# Changing a nanobody against a ZPR1-type zinc finger protein

The target was a ZPR1-type zinc finger domain-containing protein from Candidatus Marsarchaeota group 2.

Target sequence: MSSTYEALVLDEPCTRCNFPKIEMRRLVYMSPNEFEVLVFVCPNCGYHQSYIADLNSKKPVRYTIYINQQSDLNTLIYRSPQADIAIPELGLEVDHTGFTQAKITTVEGFLLEAKSQVDALFTKSEAEKFLAITEAALKGRLKFTFILDDESGASWVKARTGTNYEVEYQQNT

Starting nanobody, numbered sequentially along the chain: QVQLVESGGGLVQVGGSLRLSCVVSGSVSSMLLIGWYRQAPGKRREMVADINKFGYKLYAGSVKGRFTISRDNAKKTSYLQMNNVKPEDTGVYYCRLLDGGDYWGQGTQVTVSS

Predicted structure:
């Protein structure tokens, strides 16, 4: 069985101990079917999770996650370098321009990063408006829709029981 | 010297589409934040859309779902795609760049007719 291996240190806190950087290990097996194994490991506490994905058919994909309650913010996202994200209720889009590495995060973690980026790199008026509405979203006072579009098909979502989401694949042309 | 030149404005019917372009020339390092503002007669200039160098975009609520901002860093250009235009979208559209300084274009007129 032939395979390839990558390891990346991610700027994501461990879900168990909050250590600020976790490691993602990616193994791609090519025979008899192409598939990948992703292993996320905390170097501080040893917590890990593994995921297996079939790589034989990579189609453009859209995930739509409905955030209706605060616990939905814990939905886990692997965001590939090709993924675009939109949250229409916040007036926010993030395209993959300038994004160079994969990232694993929760919806909550994504919102916290977006607050930091808007606070640092937008006008004060824009930042103040965005921070106010996003704080309401983080506290469960605003329902919203998290949309992830990925032409590479490498992104995925892992939601807990009770969180609603949809997956749509685009036809190859 | 940094200059911003808008183009693509004109007359468009309600429900129609128009694409605005802003070409940045001169010594510009990264186009940290580039975006579009508009001003209707007798009203204050308002933000329409902004995009930062990391791909974060913010839209005014009035254009959400209808307008799309993008940028092409190789061409030093920002685009505003205006779809499903409404009469209240009429105004002068200005490109704004924050990149070591605060720069504005001369504006391009957009007129939405019924």
């Amino acid at each position: 069985m032939s395979s390839t291996y990558e390891a990346l240190v991610l700027d994501e806190p461990c879900t168990r101990c909050n250590f600020p950087k976790i490691e993602m290990r990616r193994l791609v097996y090519m025979s008899p079917n192409e598939f990948e194994v992703l292993v996320f490991v905390c170097p501080n506490c040893g917590y890990h999770q593994s995921y297996i994905a079939d790589l034989n058919s990579k189609k453009p994909v859209r995930y739509t996650i409905y955030i209706n309650q605060q616990s939905d913010l814990n939905t886990l996202i692997y965001r590939s370098p090709q993924a675009d994200i939109a949250i229409p209720e916040l007036g926010l889009e993030v395209d993959h321009t300038g994004f160079t590495q994969a990232k694993i995060t929760t919806v909550e973690g994504f919102l916290l990063e977006a607050k930091s980026q808007v606070d640092a790199l937008f006008t004060k008026s824009e930042a103040e408006k965005f921070l106010a509405i996003t704080e309401a979203a983080l506290k469960g006072r605003l329902k919203f829709t998290f949309i992830l579009d990925d032409e590479s098909g490498a992104s995925w979502v892992k939601a807990r029981t009770g969180t609603n989401y949809e997956v749509e694949y685009q036809q190859n042309t | 010297q940094v200059q911003l030149v808008e183009s693509g404005g004109g007359l468009v019917q309600v429900g129609g589409s128009l694409r605005l372009s802003c070409v940045v020339s001169g010594s510009v390092s990264s186009m940290l934040l580039i975006g579009w503002y508009r001003q209707a007669p007798g009203k204050r200039r308002e933000m329409v859309a902004d995009i930062n160098k990391f791909g974060y975009k913010l839209y005014a609520g009035s254009v959400k779902g209808r307008f799309t901002i993008s940028r092409d860093n190789a061409k030093k250009t920002s685009y505003l795609q205006m779809n499903n235009v409404k009469p209240e979208d009429t105004g002068v559209y200005y490109c704004r760049l924050l990149d070591g300084g605060d720069y504005w274009g001369q504006g391009t007129q957009v007129t939405v007719s019924s």

All structures and changes in binding described here were computed, not measured.

## Asp50Val and Phe54Tyr

Together, Asp50Val and Phe54Tyr were predicted to diminish binding sharply, so the starting design remained the reference. In the nanobody's CDR2, Asp50 had rested against the target's Phe122 and the like-charged Glu126, while Phe54 touched Leu121. The mutant could not be placed reliably on the target, and neither change could be singled out.

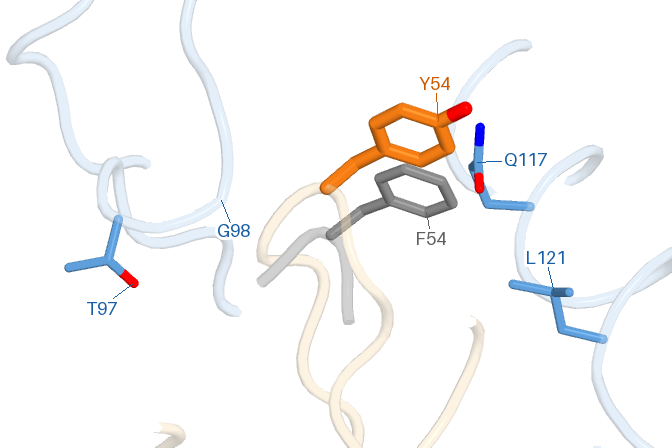
Phe54Tyr near Gln117 and Leu121, with the old side chain gray, the new one orange and target residues blue. In every panel, a dashed line is a polar contact in that particular model; the text counts only contacts that most of the models share.

## Tyr59Val

Tyr59Val was predicted to boost binding and became the reference. Valine kept this CDR2 position's backbone hydrogen bond to Gly91, in a target strand. Tyrosine's contact and hydrogen bond with the target's Glu93 disappeared, as did the salt bridge from nanobody Lys57 to Glu93. These losses did not explain the gain, but suggested those interactions were dispensable.

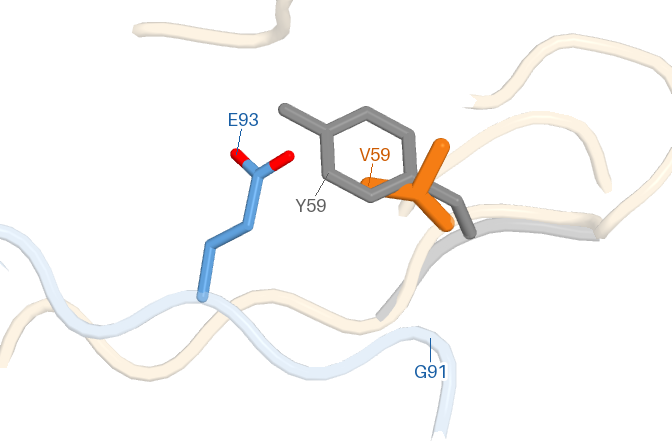
Tyr59Val beside the target's Gly91 and Glu93.

## Tyr56Phe

Tyr56Phe was expected to give a much weaker binder and was dropped. Tyr56, in CDR2, had nestled among the target's Val94, Ala114, Gln117 and Phe122. Removing just its hydroxyl left no dependable model of the complex, a sensitivity the contacts did not explain.

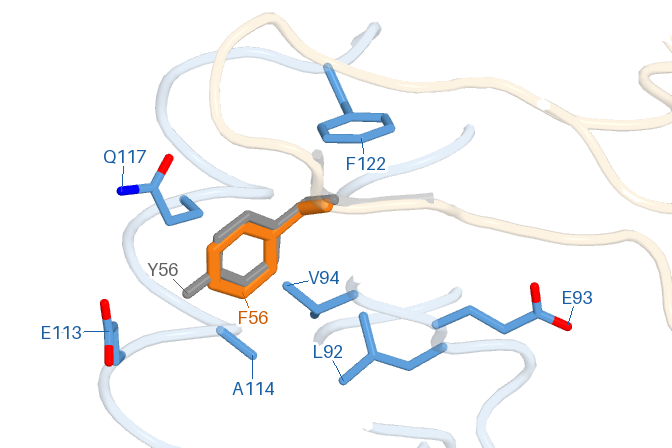
Tyr56Phe among the target's Val94, Ala114, Gln117 and Phe122.

## Tyr56Leu

With Tyr56Leu, the nanobody was far less likely to bind, by the model, and tyrosine stayed. Again the complex was uncertain. A shorter, branched side chain may have fitted poorly in the space between the target's strand and helix.

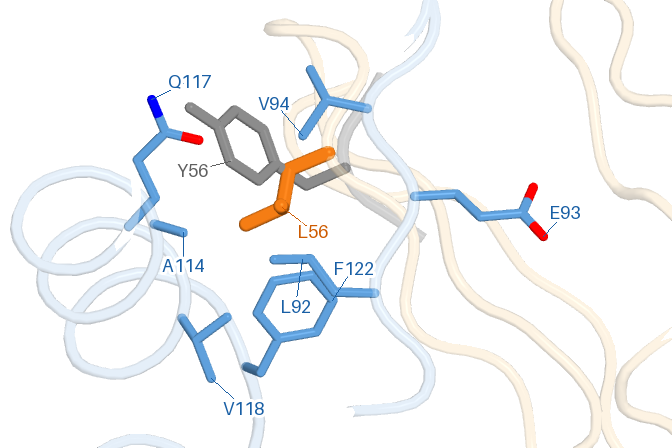
Tyr56Leu near the target's Val94, Ala114 and Val118.

## Gly55Met

The predicted effect of Gly55Met was positive, making it the reference. This CDR2 position kept its backbone hydrogen bond to the target's Asp95, and the new side chain lay against Asp95 and Gly98, plausibly covering surface that glycine left bare. Nanobody Lys57 lost some contact with Asp95, and framework Lys64 traded a hydrogen bond to the target's Pro88 backbone for simple contact.

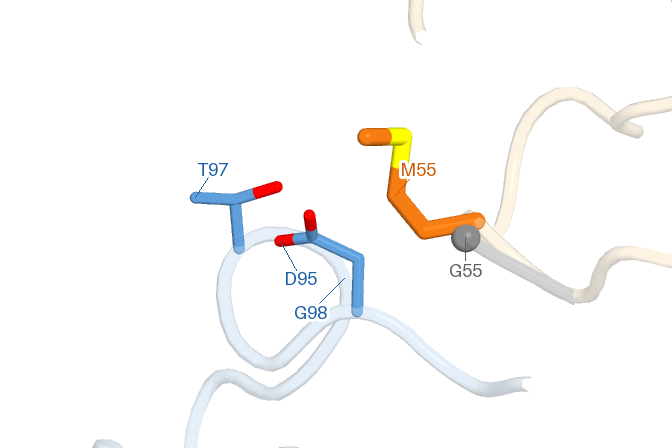
Gly55Met beside the target's Asp95, Thr97 and Gly98.

## Leu33Met

Leu33Met, in CDR1, was predicted to diminish binding greatly and was not kept. Methionine retained leucine's contact with the target's Phe122 and also reached Thr123. Nanobody Tyr37 gained a hydrogen bond to the target's Glu126, which Leu58 stopped touching. The contacts offered no clear reason for so large a loss.

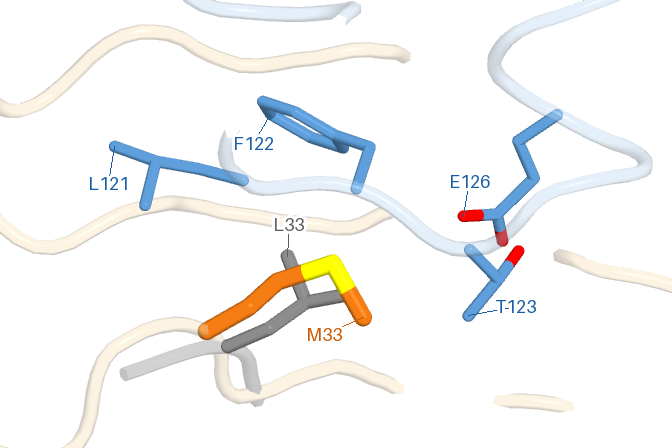
Leu33Met near the target's Phe122, Thr123 and Glu126.

## Val59Phe

Val59Phe was expected to make a stronger binder and took over as the reference. Both residues hydrogen-bonded through the backbone to the target's Gly91 and, in this comparison, both touched Glu93. The ring may have covered the nonpolar stem of Glu93 better. Elsewhere, nanobody Leu58 and Lys64 lost contact with the target's Glu126 and Pro88, respectively.

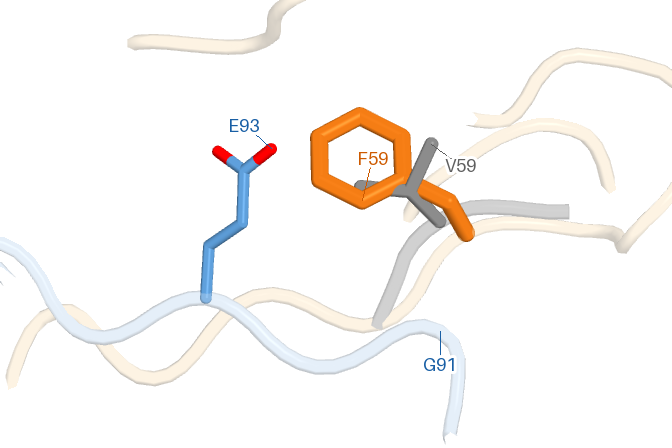
Val59Phe beside the target's Gly91 and Glu93.

## Leu32Asn and Tyr56Trp

The mutant with Leu32Asn and Tyr56Trp was more likely to bind, by the model, and both changes were carried forward. CDR1 position 32 had no consistent target contact before or after. Trp56 kept tyrosine's partners and added the target's Leu92, Phe110 and Glu113. Fuller occupation of this largely nonpolar pocket was a plausible explanation, but the contributions of the two changes were not separated.

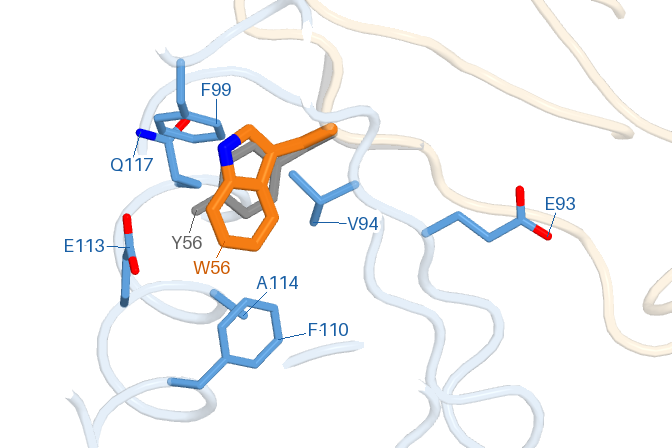
Tyr56Trp among the target's Val94, Phe110, Glu113, Ala114 and Gln117.

## Phe54Asp

Phe54Asp left predicted binding about the same, and the reference stood. The ring's contact with the target's Leu121 gave way to a hydrogen bond with Gln117. The polar interaction may have compensated for the nonpolar one, or this position may have contributed little.

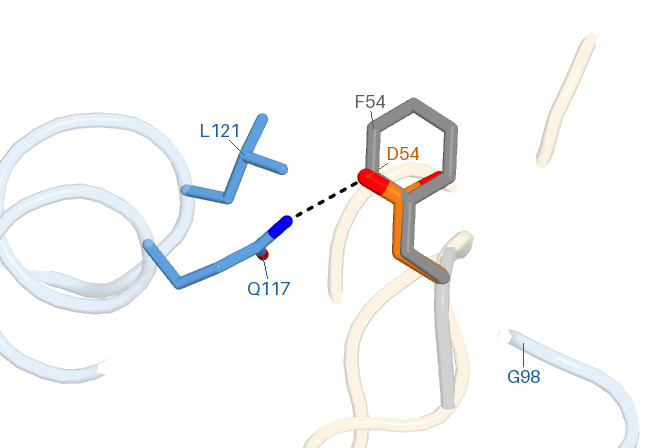
Phe54Asp near the target's Gln117 and Leu121.

## Asn52Trp

For Asn52Trp, the predicted effect was strongly negative, and it was discarded. Asn52, in CDR2, had hydrogen-bonded to the target's Gln117 while fitting against Leu121 and Phe122. No trustworthy complex emerged with tryptophan, perhaps because the site suited a compact, polar side chain.

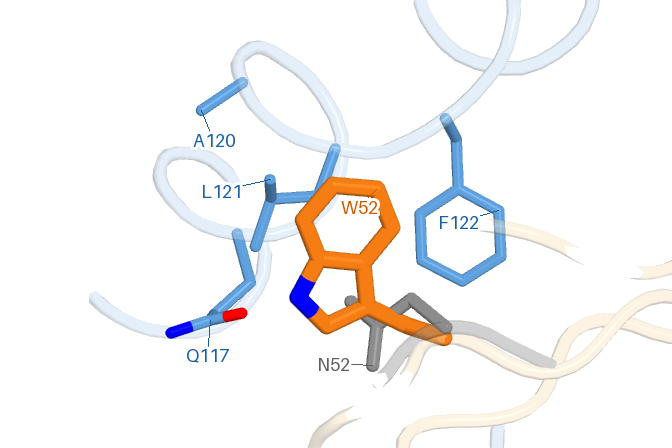
Asn52Trp, laid onto the reference's pose, near the target's Gln117, Leu121 and Phe122.

## Asn52Leu

Asn52Leu was expected to yield a far weaker binder, so asparagine remained. Leucine is much closer to asparagine in size, yet its complex was also unresolved. Bulk alone therefore seemed an insufficient explanation, and the amide's shape or polarity probably mattered.

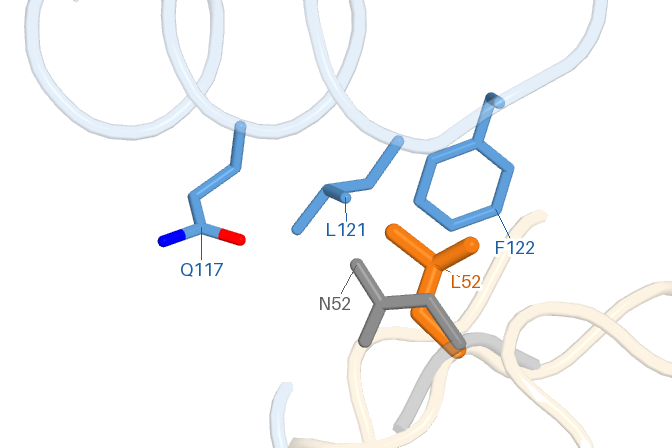
Asn52Leu, laid onto the reference's pose, near the target's Gln117, Leu121 and Phe122.

## Leu33Tyr and Leu58Asn

Combining Leu33Tyr with Leu58Asn was predicted to diminish binding severely, and neither was retained. Leu33 had touched the target's Phe122, while Leu58, in CDR2, sat among Leu92, Val118, Phe122 and Phe130. The mutant's placement was unreliable. An amide in that oily patch could have been responsible, as could a larger ring at position 33.

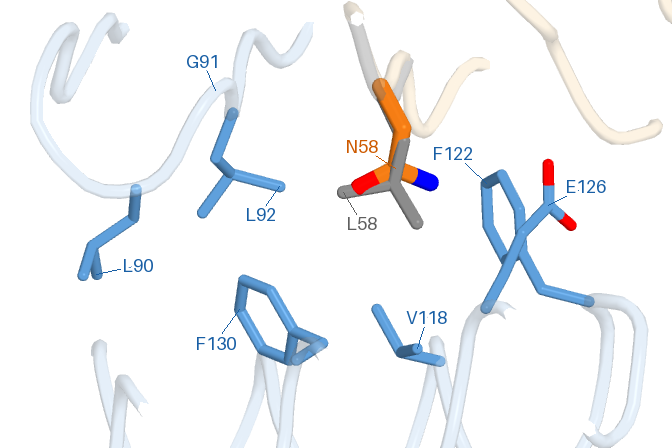
Leu58Asn, laid onto the reference's pose, among the target's Leu92, Val118, Phe122 and Phe130.

## Phe59Thr

Phe59Thr made binding less likely, by the model, and phenylalanine was kept. The backbone bond to the target's Gly91 survived, but contact with Glu93 vanished, while nanobody Lys64 regained Pro88. Taken with the tyrosine and valine results, this suggested a preference for a wholly nonpolar side chain here.

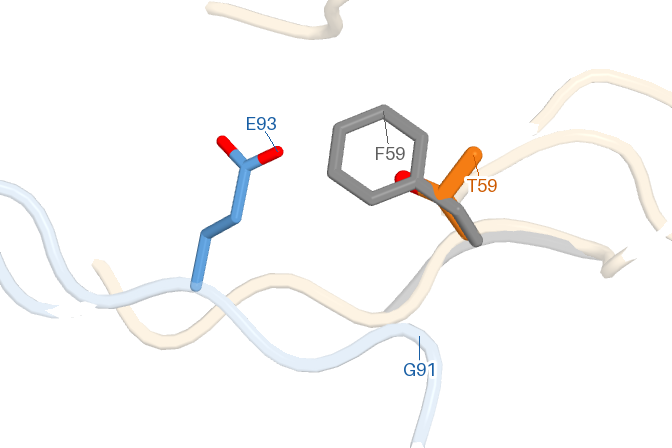
Phe59Thr beside the target's Gly91 and Glu93.

## Asp50Leu and Leu58Asp

Asp50Leu with Leu58Asp had a large negative predicted effect and was set aside. The swap removed a negative charge near the target's Glu126 but introduced one where leucine had met Leu92, Val118, Phe122 and Phe130. The model found no convincing arrangement. Burying a carboxylate is usually costly, although losing Asp50 may also have mattered.

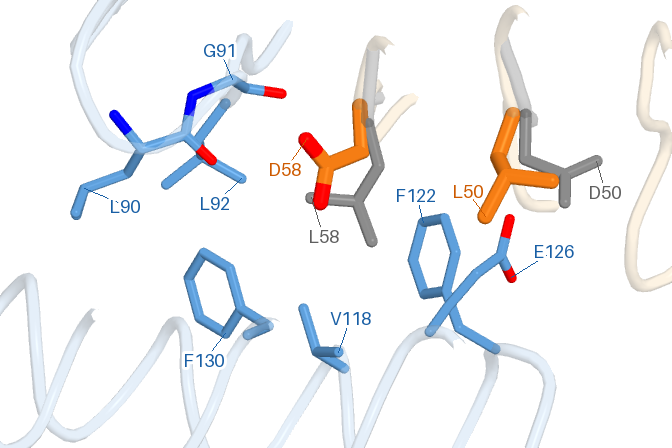
Leu58Asp and Asp50Leu, laid onto the reference's pose, near the target's Leu92, Phe122, Glu126 and Phe130.

## Trp56Met

Predicted binding was essentially unchanged by Trp56Met, and tryptophan stayed. Methionine still touched the target's Leu92, Val94, Ala114, Gln117 and Phe122, but not Phe110 or Glu113. Nanobody Asn52 lost its Gln117 hydrogen bond and its Leu121 contact. None of the lost interactions thus appeared essential, and a flexible chain apparently could stand in for the ring.

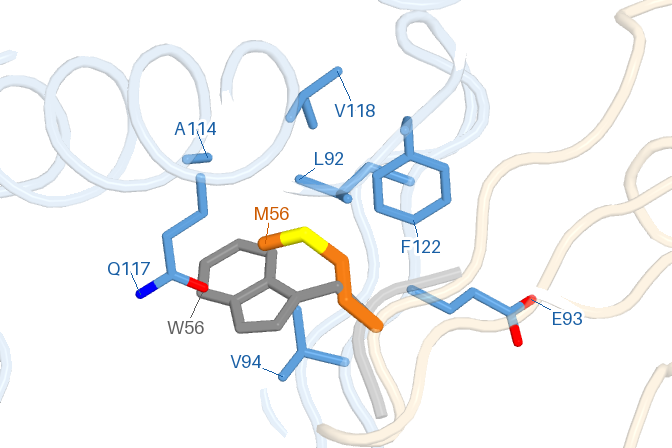
Trp56Met among the target's Leu92, Val94, Ala114, Gln117 and Phe122.

## Leu58Tyr

Leu58Tyr was expected to produce a much weaker binder and was rejected. Tyrosine kept contact with the target's Leu92, Val118 and Phe130 but exchanged Phe122 for Leu121. Nanobody Asn52 and Trp56 also lost Phe122, which Leu98 now touched, and Asp50 lost the target's Glu126. The larger side chain seemed to disturb the whole cluster around Phe122.

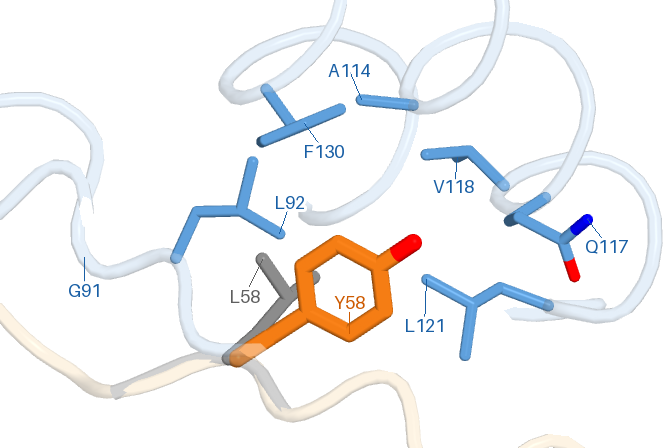
Leu58Tyr among the target's Leu92, Val118, Leu121 and Phe130.

## Lys57Glu and Arg96His

By the model, Lys57Glu plus Arg96His made binding far less likely, and the reference held. Lys57, in CDR2, had formed a backbone hydrogen bond with the target's Glu93 and a salt bridge with Asp95, whereas Arg96, in CDR3, only grazed Thr123. The mutant had no well-defined position on the target. Repulsion between glutamate and the two acidic residues was a plausible cause, though Arg96His could not be excluded.

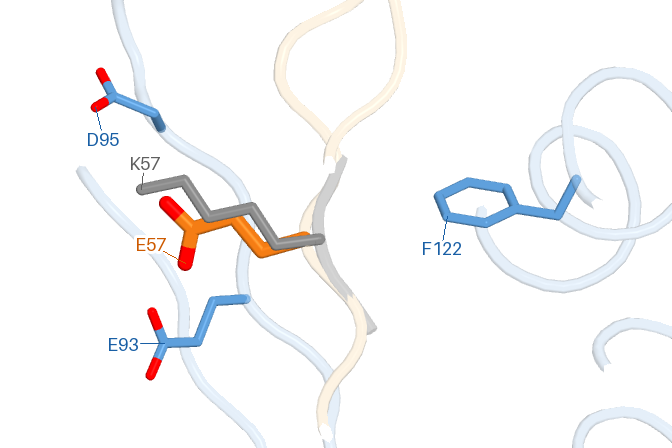
Lys57Glu, laid onto the reference's pose, near the target's Glu93 and Asp95.

## Asp50Asn and Leu58Arg

Asp50Asn and Leu58Arg together were predicted to diminish binding heavily and were not adopted. Asn50 only brushed the target's Leu121, Phe122 and Glu126, and Arg58 kept just Phe130 of leucine's partners. Nanobody Met47, Asn52 and Phe54 also lost contacts, while Leu33 and Tyr37 gained some. A long, charged side chain probably suited the oily patch poorly, but the two effects could not be disentangled.

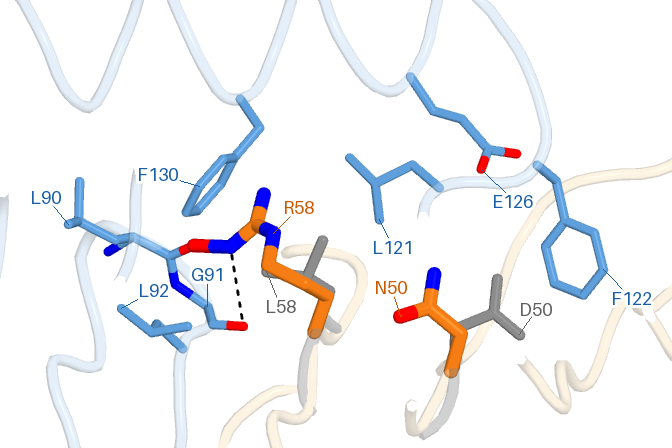
Leu58Arg and Asp50Asn near the target's Leu92, Phe122, Glu126 and Phe130.

## What this target wants from a binder

The best design carried Leu32Asn, Gly55Met, Tyr56Trp and Tyr59Phe. It was expected to be a much stronger binder than the start, and its interface was modelled with confidence.

Final sequence: QVQLVESGGGLVQVGGSLRLSCVVSGSVSSMNLIGWYRQAPGKRREMVADINKFMWKLFAGSVKGRFTISRDNAKKTSYLQMNNVKPEDTGVYYCRLLDGGDYWGQGTQVTVSS

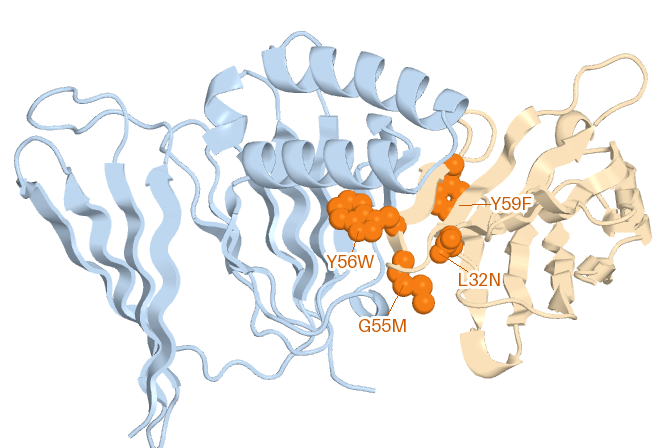
The final complex, with the target pale blue, the nanobody pale orange and the changed side chains as orange spheres.

The predictions favored an interface carried by CDR2, with nanobody positions 55, 57 and 59 hydrogen-bonding through their backbones to the target's Asp95, Glu93 and Gly91. Along this stretch they preferred methionine over glycine at 55 and a nonpolar residue, ideally phenylalanine, at 59. Lysine at 57 complemented the acidic surface.

Around the target's Phe122, they favored tryptophan or methionine at nanobody position 56, leucine at 33 and 58, and a compact, polar asparagine at 52. Position 54 accepted either phenylalanine or aspartate.

The predictions argued against phenylalanine or leucine at 56, tryptophan or leucine at 52, methionine at 33 and tyrosine at 58. Polar or charged residues at 58, charge reversal at 57 and replacement of Asp50 also looked risky, but appeared only in paired changes. Despite Asp50's proximity to the target's Glu126, no mutant that removed it was predicted to bind better.